# A Minibinder for the FMN Reductase RutF

The target was the FMN reductase (NADH) RutF from Alphaproteobacteria: MSAQSETMIEETPAQLLAHVSKEAFRGGMARLAGAVNIVTTDGASGRAGFTASAVCSVTDSPPTLLVCINRASSAAPAFLENDVLCVNTVGPDHQDLAMLFGGKTPMASRFEQADWAAGKTGAPVLDGAVVSFDCTVSQRTVVGTHEVIFAEVVGVVENDQASASAYWGRKFHELKN

The starting design was a 78-residue minibinder: MLTEEERREFEELARALEEDAKKGGKSAKIILLIVEDVLNDGDFDDFEFDFDVSFFEGENRELMERFQRLLRKAKERR

The site centered on a target helix bearing Q95, D96, M99 and L100, flanked by the K104 loop and a strand-and-loop segment from Y167 to E174. The binder met it mainly with its second helix and the long loop that followed. All structures and effects described here were computed predictions, assessed at the interface, rather than measurements.

## The second helix and the adjoining loop

In L33I/D50F, the replaced leucine had touched target L100 and Q113, and the aspartate had hydrogen-bonded to target R170, backbone to backbone. The variant was predicted to be a compromised binder relative to the start. I33 kept its partners, but F50 lost the backbone bond and binder D37 released target K104. Either loss may have mattered.

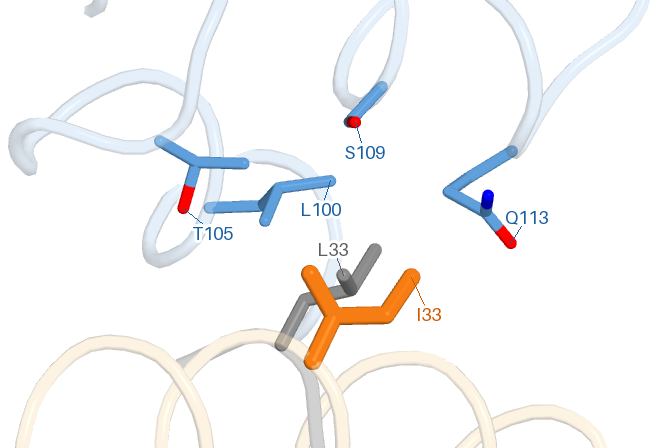
L33I beside target L100, T105, S109 and Q113, with the old side chain gray, the new one orange and target residues blue. Only one of the repeated predictions is pictured each time, with dashes for its possible hydrogen bonds; the description keeps to bonds found in a majority of the models.

S27H/E48N altered a serine hydrogen-bonded to target D96 and a glutamate whose backbone bonded to target Y167. The modelled hold on the target was stronger, and this variant became the current lead. Both bonds survived, and H27 also rested against D96, suggesting that the ring added useful surface while preserving the polar contact.

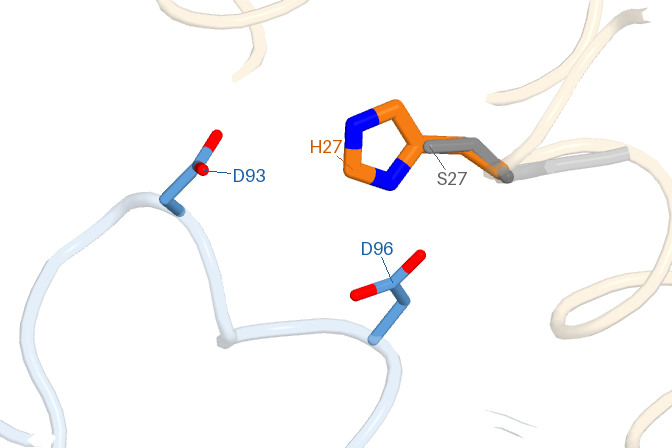
S27H near target D93 and D96.

D50E/D52N changed two aspartates: D50 now paired with the backbone of target R170 and F172 and touched K171, while the backbone of D52 bonded to target Q95. Versus the current lead, it was predicted to bind about equally well and was not kept. E50 lost the bond to F172 as N52 gained one, perhaps an even exchange.

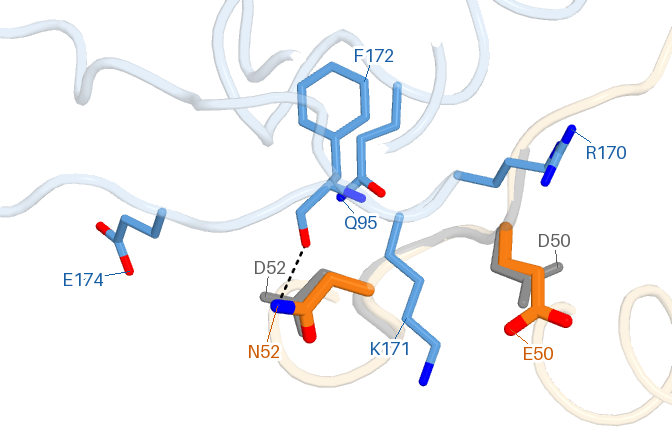
D50E/D52N among target Q95, R170, K171, F172 and E174.

## The surface around target M99

In F51W/F56L/M64F, the original F51 had lain against target Q95, D96 and M99, F56 had grazed Q95, and M64 had lacked a stable contact. The variant behaved in the model as a severely compromised binder. W51 left D96 for target A98 and F172, F64 reached M99, and binder N48 lost its bond to target Y167. The added bulk may have displaced neighboring loop residues.

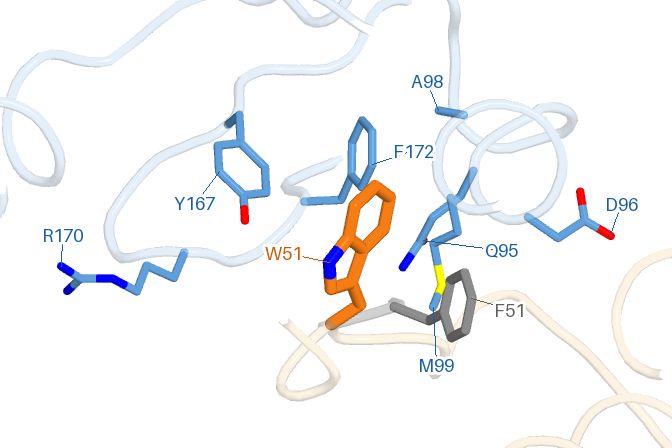
F51W with target Q95, D96, A98, M99 and F172.

I34S/D50H replaced an isoleucine touching target M99 and L100, along with the backbone-paired aspartate. The predicted hold was much weaker. H50 preserved the pairing, but S34 reached only M99 and the binder shifted. A small polar serine probably covered this nonpolar patch poorly.

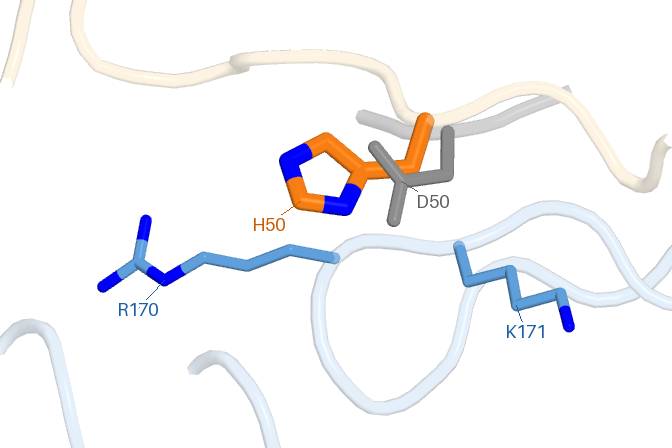
D50H beside target R170 and K171.

F47W/D52Y changed a phenylalanine then resting on target M99 and the aspartate bonded to target Q95. It was computed to bind far worse than the current lead. The binder shifted, W47 moved to target Y167 and F172, Y52 found no lasting partner, and binder N48 lost its bond to Y167. The larger rings seemed incompatible with the loop's previous seating.

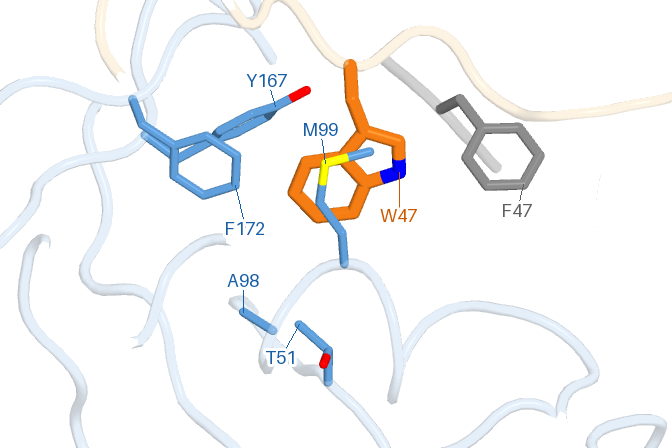
F47W near target M99, Y167 and F172, with the old binder laid onto the new pose.

F47Y/F56Y/L70I involved the same ring on target M99, the ring grazing target Q95, and a third-helix leucine without stable target contact. The variant was modelled as an improved binder and became the current lead. Y47 retained M99 and added target G103, while Y56 remained peripheral and I70 unengaged. The extra reach of tyrosine 47 was a plausible cause, though it was not tested alone.

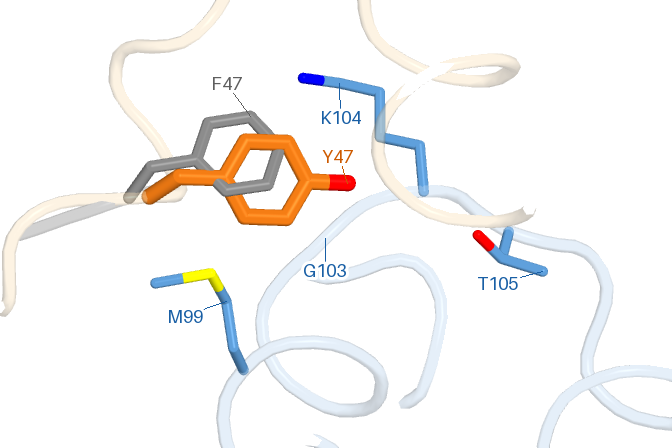
F47Y with target M99, G103, K104 and T105.

## Polar contacts at target D96, K104 and R170

In H27R/K29E, the histidine had bonded to and leaned on target D96, and the lysine had brushed target Q113. The expected hold was weaker. R27 formed a salt bridge with D96 and a bond to the backbone of target D93, and E29 stayed marginal. These contacts did not explain the decline, although binder I30 did lose touch with target L97.

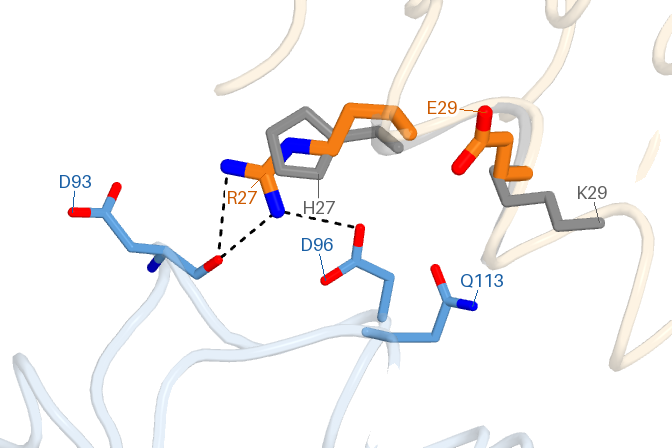
H27R/K29E near target D93, D96 and Q113.

D50N/F51Y altered the aspartate paired with target R170 and F172 and the ring against target Q95, D96 and M99. Versus the current lead, predicted binding was worse. N50 bonded to R170 but lacked the backbone-to-backbone pairing, and Y51 no longer touched D96. A less well seated loop was a likely explanation.

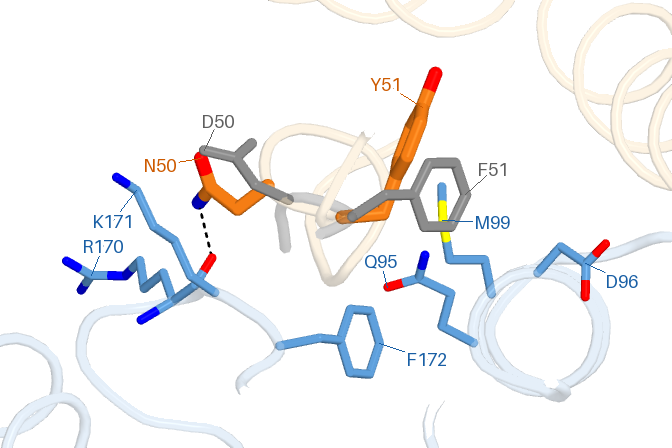
D50N/F51Y among target Q95, D96, M99, R170, K171 and F172.

D37N/D46P removed two carboxylates beside target K104: D37 had bonded to its backbone, and D46 had formed a salt bridge with it while touching target G103. The prediction was a compromised binder. N37 touched K104 without the hydrogen bond, P46 disengaged, and binder Y47 left target M99 and G103. Lost charge complementarity or proline's restricted backbone could have been responsible.

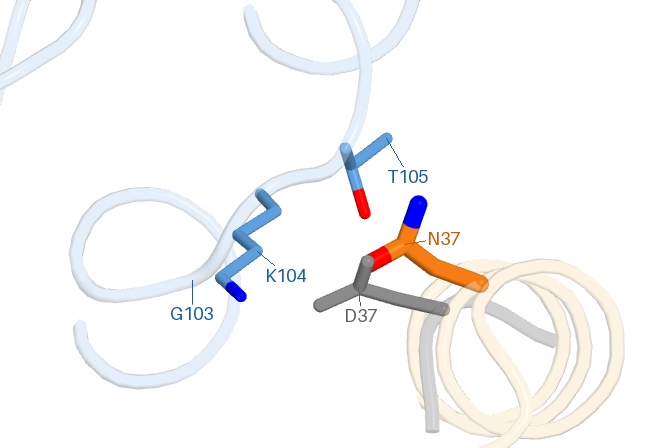
D37N beside target G103, K104 and T105.

I34V/D37A/D50L changed the residues that had met target M99 and L100, K104, and R170 through F172, respectively. The computed hold was far weaker. V34 kept its partners, but A37 only skimmed K104 and T105, and L50 abandoned the backbone pairing for target V36, T51 and Y167. New nonpolar contacts apparently could not replace the lost hydrogen bonds.

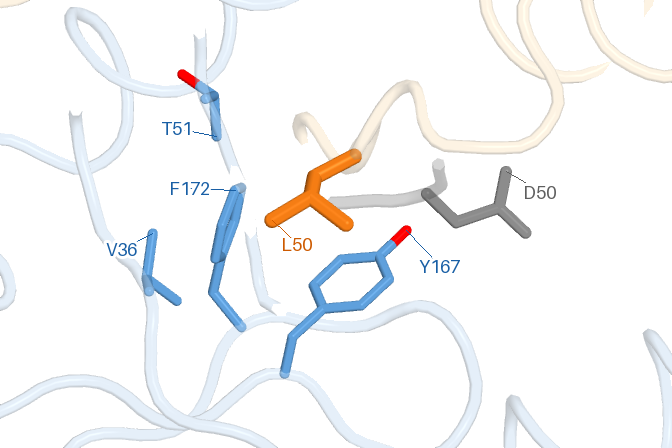
D50L near target V36, T51, Y167 and F172, with the old binder laid onto the new pose.

## Packing along the target helix and its borders

D50E/F51L again changed the backbone-paired aspartate and the ring on target Q95, D96 and M99. It was predicted to bind better than the current lead and replaced it. Both residues kept the same partners, so the contacts offered no clear explanation. Since D50E had earlier appeared in a neutral variant, a better fit of the smaller leucine was possible but unproven.

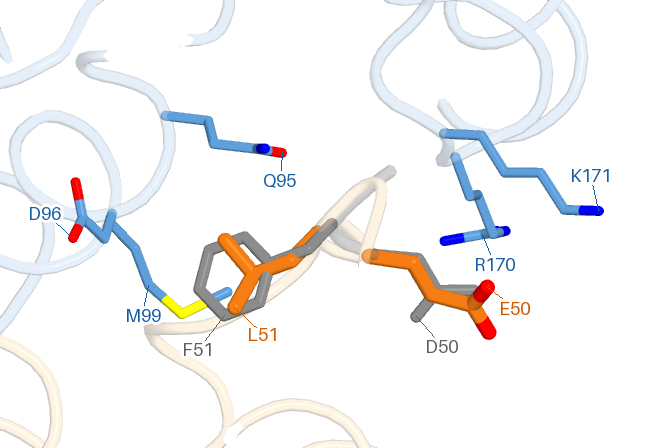
D50E/F51L with target Q95, D96, M99, R170 and K171.

In I34Y/D43Y/F55L, I34 had covered target M99 and L100, D43 had grazed target K104, and F55 had touched target P92 and D93. The variant was predicted to be a severely compromised binder. It could not be placed reliably on the target, leaving its contacts unknown. Tyrosine may have been too large for position 34.

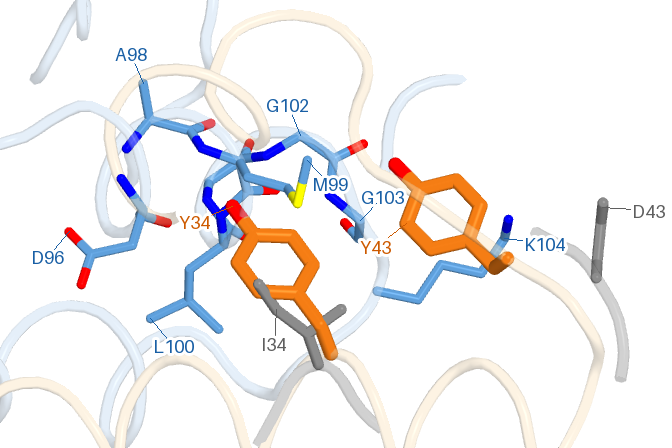
I34Y/D43Y near target M99, L100, G103 and K104, with the variant laid onto the earlier design's pose.

I30L/L33V/Y56W replaced an isoleucine nestled among target D96, L97, L100 and Q113, a leucine sharing the last two, and a tyrosine now on target Q95. The modelled hold was much weaker. L30 and W56 kept those partners, but V33 scarcely reached the target, and binder D37 moved from target K104 to T105. Shortening residue 33, or branching it near the backbone, may have disturbed the helix; D37 had also left K104 in the variant containing L33I.

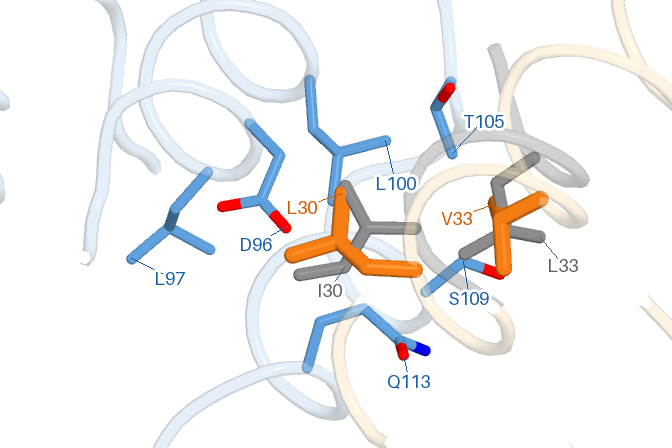
I30L/L33V among target D96, L97, L100, T105 and Q113.

In F44L/F49V, F44 had made no persistent contact, whereas F49 had lain among target A98, M99, Y167, R170 and F172. The variant was computed to bind better and became the current lead. L44 stayed unengaged. V49 kept M99, Y167 and F172 and gained target K171, while binder L51 also reached F172. The smaller valine may have let the loop settle more closely.

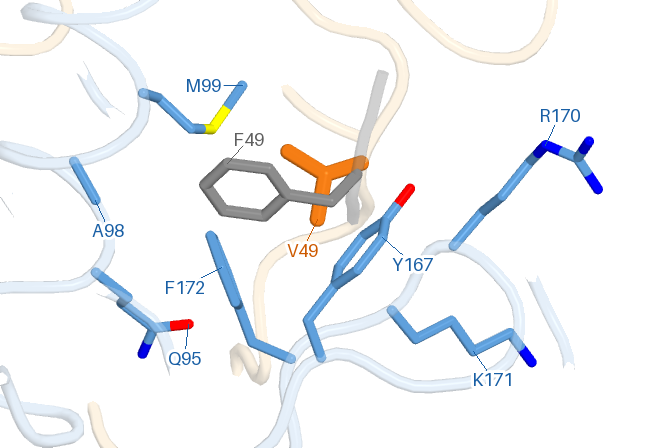
F49V with target A98, M99, Y167, R170, K171 and F172.

F55L/F67H changed the ring on target P92 and D93 and a third-helix ring on target M99. It behaved as a compromised binder in the prediction. H67 retained M99, but L55 touched only P92, and binder K26 and H27 lost their respective salt bridge and hydrogen bond to D93. F55 may have supported that polar cluster.

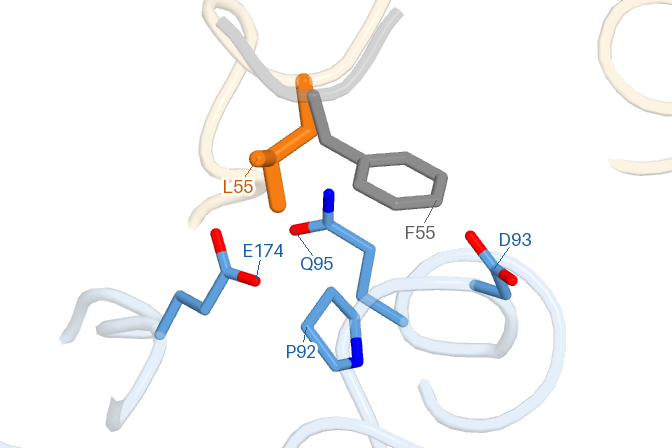
F55L near target P92, D93, Q95 and E174.

## The assembled interface

The best design carried S27H/F44L/F47Y/E48N/F49V/D50E/F51L/F56Y/L70I. It had a confidently modelled interface and was predicted to bind far better than the start.

Its sequence was: MLTEEERREFEELARALEEDAKKGGKHAKIILLIVEDVLNDGDLDDYNVELDVSFYEGENRELMERFQRILRKAKERR

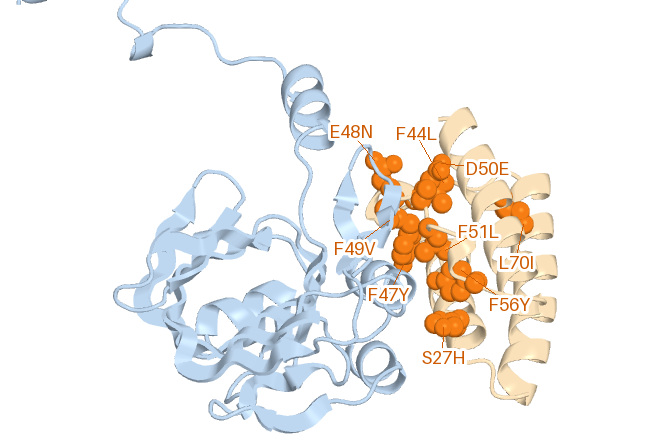
The final complex, with the target pale blue, the binder pale orange and side chains that differ from the start as orange spheres.

On the binder's second helix, the predictions favored aliphatic I30, L33 and I34 over the patch around target L100. Polar contacts bordered this core: binder K26 and H27 faced the acidic D93 and D96 region, and binder D37 and D46 engaged target K104.

In the binder's loop, they favored compact V49 and L51 between target M99 and F172, tyrosine at 47 toward target G103, and phenylalanine at 55 against target P92 and D93. Position 50 fared best when acidic and backbone-paired with target R170 and F172.

Because substitutions always came in groups, the cautions remained inferences. The predictions disfavored variants with tryptophan at binder position 47 or 51, a nonpolar residue at 50, altered shapes at 33 or 34, or carboxylates removed from beside target K104.